# Side-chain replacements in a minibinder against an FCP1 homology domain

The surface this binder covers has acidic loops on one side and, beside them, a patch of aromatic and aliphatic side chains presented largely by helices. A loop tryptophan and several charged helix residues extend the site. It belongs to an FCP1 homology domain-containing protein from Clostridia.

Target sequence: MKALFLDIDGVVCLHNEATGLNWGKGNDDFFDADCCRRLKEIIDITGCKIVLSSSWRLFPESIRLMFKQFKPYGITREDFLGKTPSLQDRGDEILAYIKKHPQIEKFVALDDEEYNSYAFPYGRLLLTKEESGITEMIKNKCIQMLI

Starting minibinder, 79 residues: MKTLEELEEELREMFKNGDKDPEKIVKIMKKIAKLLGYKDIPKHNVKLFRTKEGDKTYYVLMLRKNKKEIIYSIEFYEN

In silico complex, binder last:
Amino acid sequence: MKALFLDIDGVVCLHNEATGLNWGKGNDDFFDADCCRRLKEIIDITGCKIVLSSSWRLFPESIRLMFKQFKPYGITREDFLGKTPSLQDRGDEILAYIKKHPQIEKFVALDDEEYNSYAFPYGRLLLTKEESGITEMIKNKCIQMLI
Amino acid sequence: MKTLEELEEELREMFKNGDKDPEKIVKIMKKIAKLLGYKDIPKHNVKLFRTKEGDKTYYVLMLRKNKKEIIYSIEFYEN
């Protein structure tokens, strides 16, 4: 099985999509459309399952909101394998998930920040820029790494 | 000092009445942050998202300690 460890902020919910204190936007669909479409392409081409590594995984409300944002792109709960456990470092959280799920043979982590884990294989971390997220270049590299 | 439940009820009453004033919401969210053990959270770490489920409009209010780490989340109905 191929796994994609997915962060949300700076990956599909871009820093420039800060609709919080700008109440006048009123935008029901605030995940970046191009990033979400590219994520769907990664899933369709590679057959990967998503594992949620974001702090969005910590609250039922944020998980529901995330799935609502993904719905227009055909990304559903069926595309998700699970969510990482809570430890002190995201790299260690990902490794702990992999240890409990030996069916994961290959993985990529998508995130806009590096981890502090000394054990994490950083060749598997694909870094985005928080203002652009999943670009065409990031999508193509992610596919290459998962095939 | 108000409890978390009392502060949440203040937020629920505001949203029930259609009052989504950012300054009032941020003031309450800063009190919630203090109760959760976080000092002086900047106002830009308070985010309000709108979404729909069927015919209902919902709001999700998030409190972050930095641009990535969500430390509190609560949802409300449009009335």

Every verdict on binding here rests on evaluating the interface in a predicted structure, so structures and outcomes alike are computed, not measured.

In the starting model, the binder's three strands lie across target Trp56, Phe59 and Leu65. A binder loop carrying Lys67 and Lys68 reaches the acidic region, which includes target Asp112, Glu113 and Glu130. Each step applies the replacements in its heading to the best design so far.

## Step 1: Serine in place of Glu53, leucine in place of Arg64

The calculation strongly disfavors this pair. Beforehand, binder Arg64 on strand 2 forms a salt bridge with target Asp9, while Glu53 on strand 1 only grazes target Lys68. Both charges disappear, but the variant cannot be placed reliably on the target, so the cause stays open.

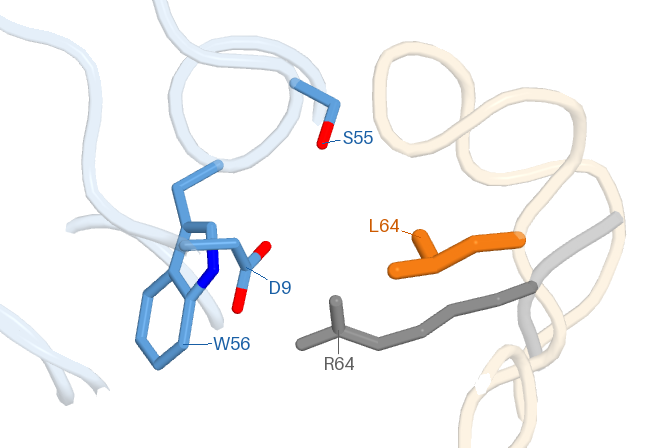
Leucine in place of binder Arg64 near target Asp9, Ser55 and Trp56, with the old side chain gray, the new one orange and target residues blue. These views use one predicted model apiece and draw its polar contacts as dashes; the description keeps to bonds found in a majority of the models.

## Step 2: Alanine in place of Ser73

Alanine comes out ahead in the prediction and is carried forward. This strand 3 position rests against target Phe59 with either side chain. Dropping the hydroxyl plausibly gives the aromatic ring a better nonpolar neighbor without adding bulk.

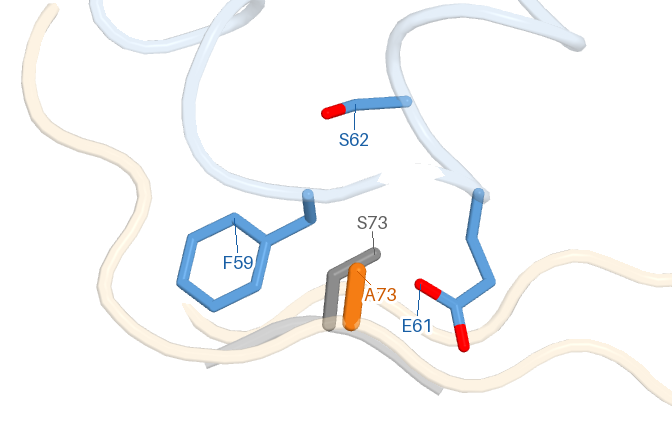
Alanine in place of binder Ser73, beside target Phe59, Glu61 and Ser62.

## Step 3: Isoleucine in place of Val46, lysine in place of Met62

Together these are predicted to weaken binding greatly. Binder Met62 on strand 2 had nestled against target Trp56 and Ser62, while Val46 on strand 1 hardly reached target Gly20. Burying a lysine's charge could be costly, but no dependable model of the complex emerges, and neither replacement is tested alone.

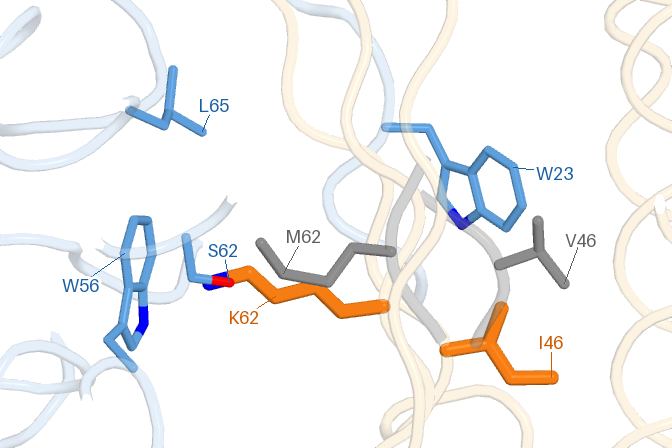
Isoleucine and lysine in place of binder Val46 and Met62, with target Trp23, Trp56, Ser62 and Leu65.

## Step 4: Lysine in place of Glu53, leucine in place of Ile71

This variant falls far behind in the prediction, and its position on the target is uncertain. In the best design so far, Glu53 forms a salt bridge with target Lys68, and Ile71 on strand 3 just brushes target Phe59. Reversing the charge could turn attraction into repulsion, although the leucine may also contribute.

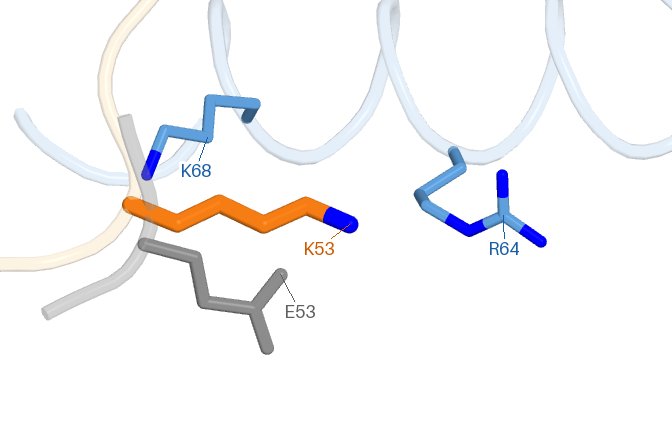
Lysine in place of binder Glu53, near target Arg64 and Lys68.

## Step 5: Tyrosine in place of Glu23, asparagine in place of Phe49

Predicted binding is essentially unchanged, and the pair is not kept. Binder position 23 on helix 2 has no lasting target contact either way. On strand 1, Asn49 still lies against target Phe30 and Leu65, as the phenylalanine did. New contacts elsewhere, including binder Tyr58 against target Leu65, may offset the loss of the ring.

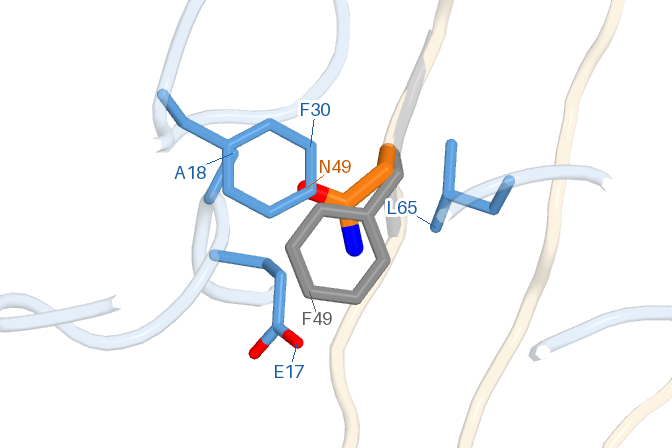
Asparagine in place of binder Phe49, near target Phe30 and Leu65.

## Step 6: Serine in place of Ile70

The serine is disfavored by the calculation. Binder Ile70 on strand 3 covers target Ser55, Trp56 and Phe59, and its backbone hydrogen-bonds to Ser55. Serine has a hydrogen bond to Ser55 and still meets Phe59, but both this position and binder Met62 lose their packing against Trp56. The patch appears to need nonpolar bulk here.

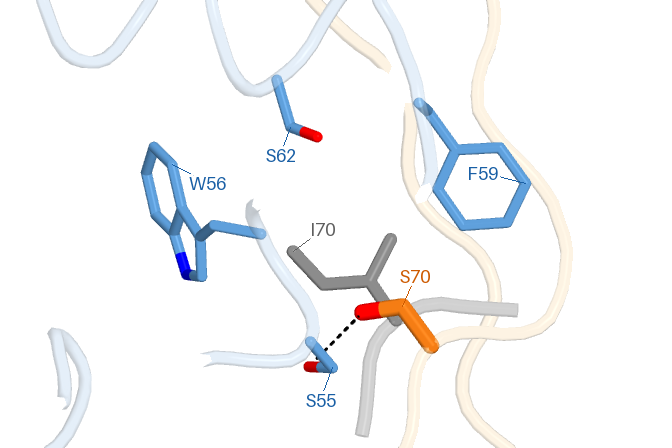
Serine in place of binder Ile70, with target Ser55, Trp56 and Phe59.

## Step 7: Tyrosine in place of Phe49, methionine in place of Arg64

The prediction comes out about level, so neither is adopted. Binder Tyr49 keeps the contacts with target Phe30 and Leu65. Met64 gives up the salt bridge to target Asp9, while binder Thr51 gains a hydrogen bond to the backbone of target Asp28. Either that bridge is dispensable or the other changes compensate.

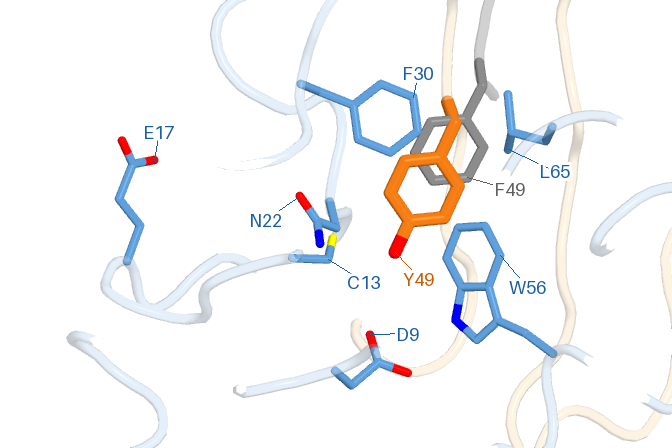
Tyrosine in place of binder Phe49, with target Phe30, Trp56 and Leu65 among its neighbors.

## Step 8: Glutamine in place of Met62, arginine in place of Lys67

This pair is predicted to strengthen binding, and both join Ala73 in the best design so far. Binder Gln62 trades methionine's packing for a hydrogen bond to target Ser62. In the loop, Lys67 had bridged only to target Glu130 in the preceding best design; Arg67 bridges to target Asp112, Glu113 and Glu130 and leans on His15. Binder Thr51 also gains its bond to the target Asp28 backbone.

Arginine's broad, charged end suits a cluster of carboxylates, and glutamine offers polarity without charge. This step cannot divide the credit between them.

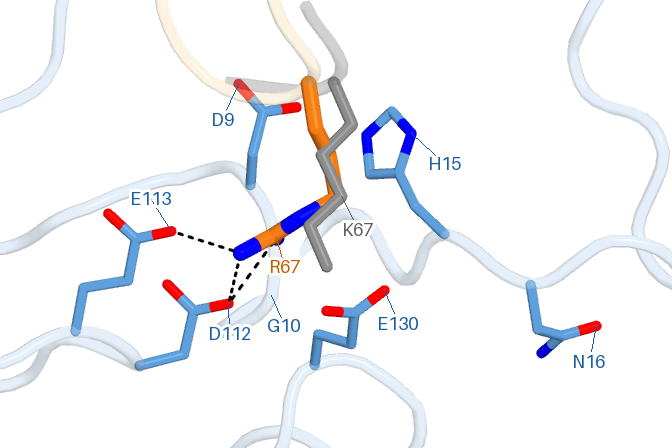
Arginine in place of binder Lys67, near target His15, Asp112, Glu113 and Glu130.

## Step 9: Aspartate in place of Glu69, valine in place of Ile71

The calculation shows no real preference, and the pair is left out. These strand 3 positions skim target Ser55 and Phe59, respectively, before and after. Shortening such peripheral side chains while keeping their chemistry probably changes little.

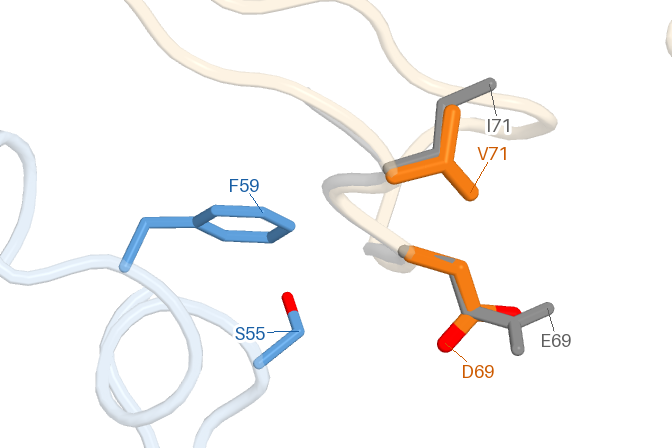
Aspartate and valine in place of binder Glu69 and Ile71, by target Ser55 and Phe59.

## Step 10: Tyrosine in place of Arg64, valine in place of Ile71

The combination comes out behind in the prediction. Binder Tyr64 exchanges the salt bridge with target Asp9 for packing against it and hydrogen bonds to target Asp9 and Trp56. Val71 remains marginal to target Phe59 and was tolerated in step 9, which points toward the tyrosine.

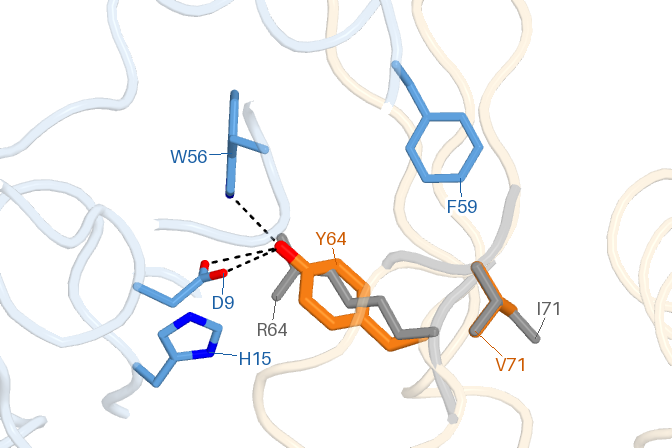
Tyrosine and valine in place of binder Arg64 and Ile71, with target Asp9, His15, Trp56 and Phe59.

## Step 11: Tyrosine in place of Arg64

On its own, the tyrosine is predicted to weaken binding. It again hydrogen-bonds to target Asp9 and Trp56, so added contacts need not mean improvement. The lost charge may matter, but methionine was tolerated in the step 7 pair, suggesting that the rigid ring also fits less comfortably than a flexible chain.

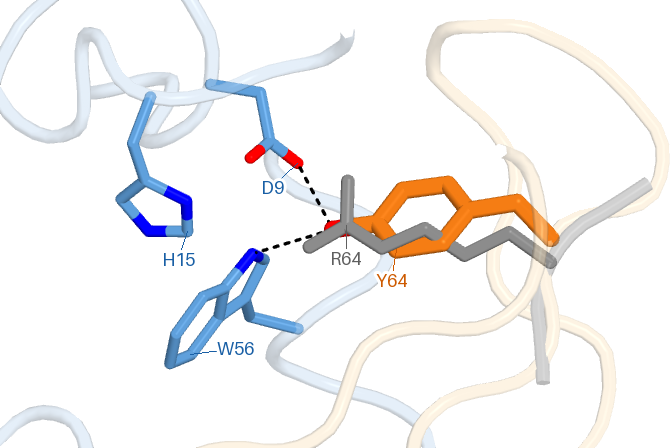
Tyrosine in place of binder Arg64, beside target Asp9, His15 and Trp56.

## Step 12: Phenylalanine in place of both Lys47 and Glu75

These replacements are heavily disfavored by the calculation. On strand 1, Lys47 had no stable partner, and Phe47 scarcely reaches target Leu21. On strand 3, Phe75 stays against target Glu61 but loses the glutamate's salt bridge to target Arg64. That loss is a possible cause, although binder Glu53 picks up a bridge to the same arginine.

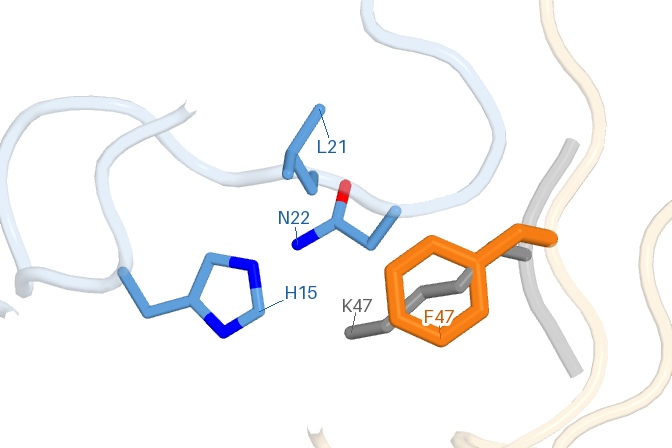
Phenylalanine in place of binder Lys47, near target His15, Leu21 and Asn22.

## Step 13: Arginine in place of Lys30

Predicted binding holds steady, and the lysine stays. Neither side chain at this helix 2 position engages the target consistently, and the charge is conserved.

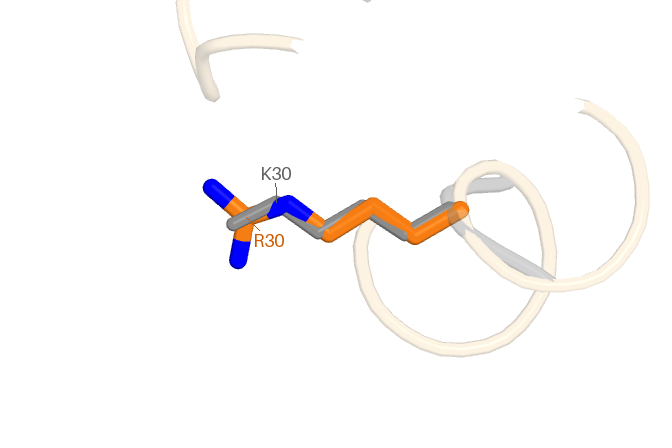
Arginine in place of binder Lys30, with no target residue close enough to draw.

## Step 14: Glutamine in place of Glu53, leucine in place of Ala73

The prediction puts this design far behind. Binder Gln53 reduces the salt bridge with target Lys68 to a hydrogen bond, while Leu73 presses on target Glu61 as well as Phe59. Binder Glu75 now sits near the like charge of target Glu61, and strand 1 loses contacts with target Asp28 and Leu65. The larger leucine may shift the sheet, but its effect cannot be separated from the lost charge.

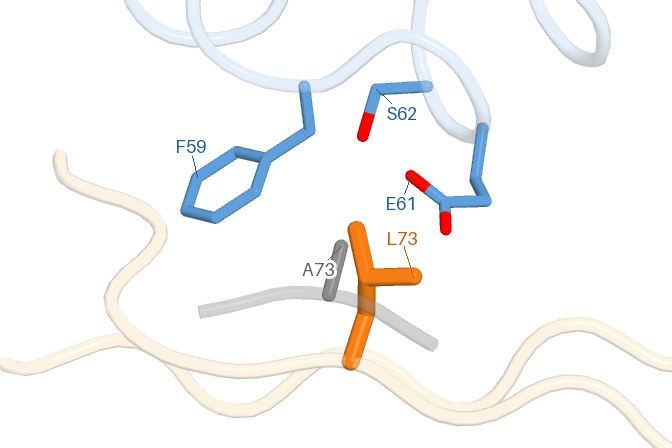
Leucine in place of binder Ala73, beside target Phe59, Glu61 and Ser62.

## Step 15: Lysine in place of Leu4

The calculation is indifferent to this replacement, which is not retained. Binder position 4 on helix 1 makes no persistent target contact before or after, which probably explains why even a new charge matters little.

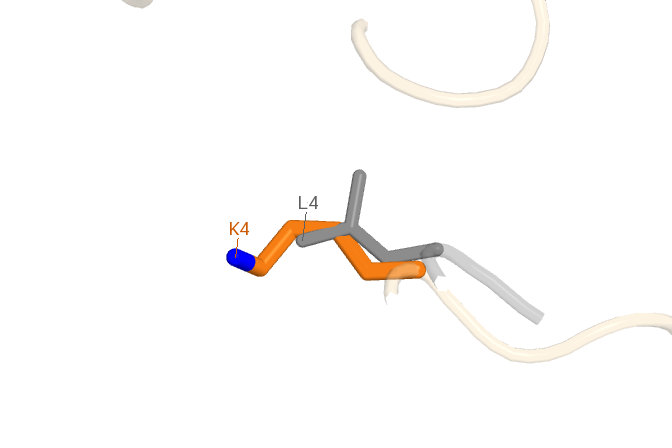
Lysine in place of binder Leu4, with no target residue in drawing range.

## Step 16: Serine in place of Thr51, alanine in place of Gln62

Binding is predicted to weaken sharply. Binder Thr51 on strand 1 had hydrogen-bonded to target Gln69 and the Asp28 backbone while fitting against target Leu65 and Lys68. Serine keeps the hydroxyl yet makes only faint contact with these residues, so threonine's methyl may help seat it. Ala62 also loses the hydrogen bond to target Ser62, and either loss could dominate.

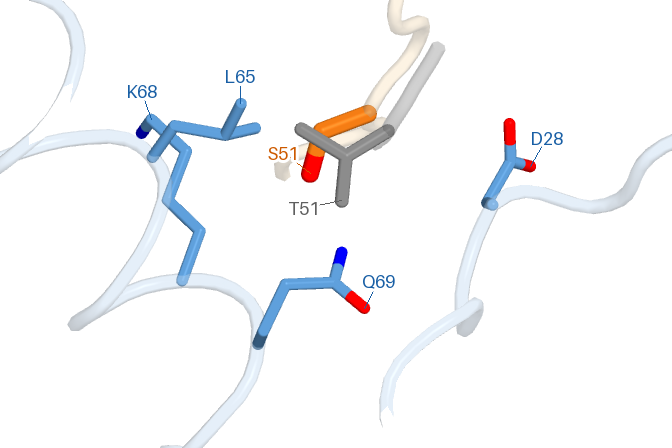
Serine in place of binder Thr51, among target Asp28, Leu65, Lys68 and Gln69.

## Step 17: Methionine in place of Lys52, lysine in place of Arg67

The calculation disfavors this pair. On strand 1, Met52 loses the lysine's contact with target Asp28, and neighboring Thr51 lets go of target Asp28 and Leu65, though new contacts form with target Asp29. Binder Lys67 holds only target Glu130. This fits an advantage for arginine without isolating it.

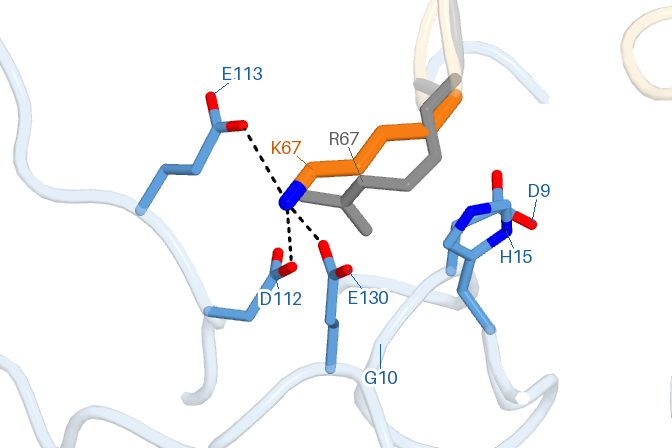
Lysine in place of binder Arg67, near target His15, Asp112, Glu113 and Glu130.

## Step 18: Phenylalanine in place of Arg67

Phenylalanine comes out behind in the prediction. Its ring lies against target Asp9, Gly10, His15 and Glu130, but the arginine's salt bridges are gone. In this acidic region, packing apparently cannot make up for complementary charge.

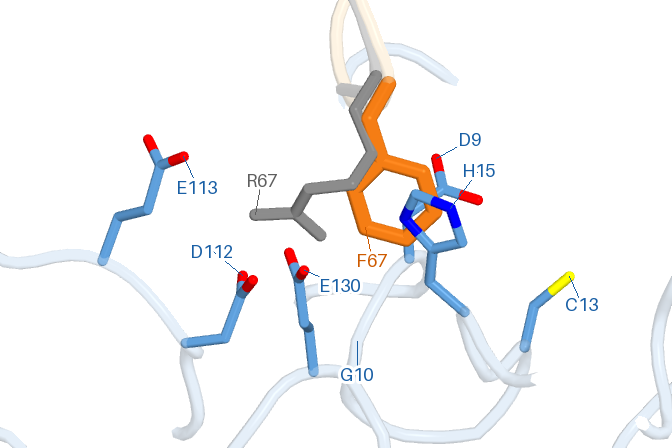
Phenylalanine in place of binder Arg67, with neighbors including target Asp9, Gly10, His15 and Glu130.

## The resulting design

The best design overall comes from step 8, with glutamine in place of Met62, arginine in place of Lys67 and alanine in place of Ser73. It comes out far ahead of the start in the prediction, and its interface is modelled with confidence.

Final sequence: MKTLEELEEELREMFKNGDKDPEKIVKIMKKIAKLLGYKDIPKHNVKLFRTKEGDKTYYVLQLRKNRKEIIYAIEFYEN

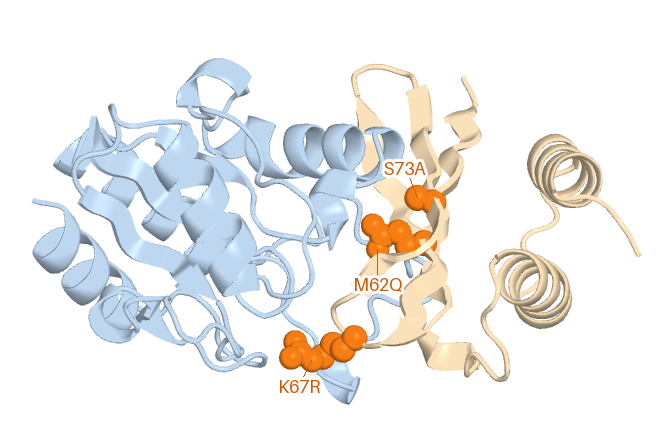
The final complex, with the target pale blue, the binder pale orange and the side chains that differ from the start as orange spheres.

## What this target wants from a binder

The predictions favor a positive binder loop facing the target's acidic cluster, with arginine at 67 reaching Asp112, Glu113 and Glu130. Over target Trp56 and Phe59, they favor nonpolar bulk at binder position 70 and a small alanine at 73.

Paired replacements suggest, less firmly, neutral hydrogen-bonding residues at binder positions 51 and 62, namely threonine and glutamine. They also support glutamates at 53 and 75, opposite target Lys68 and Arg64. Binder Lys68 in the acidic cluster and the nonpolar residues around target Trp23 belong to the modelled interface too, but are never varied.

The calculation argues against serine at binder position 70, tyrosine at 64 and phenylalanine at 67. Lysine at 53 or 62 and leucine at 64 or 73 deserve caution, since each appears in a strongly disfavored pair. Position 49 seems tolerant, and the replacements tried away from the interface, at 4, 23 and 30, bring no predicted gain.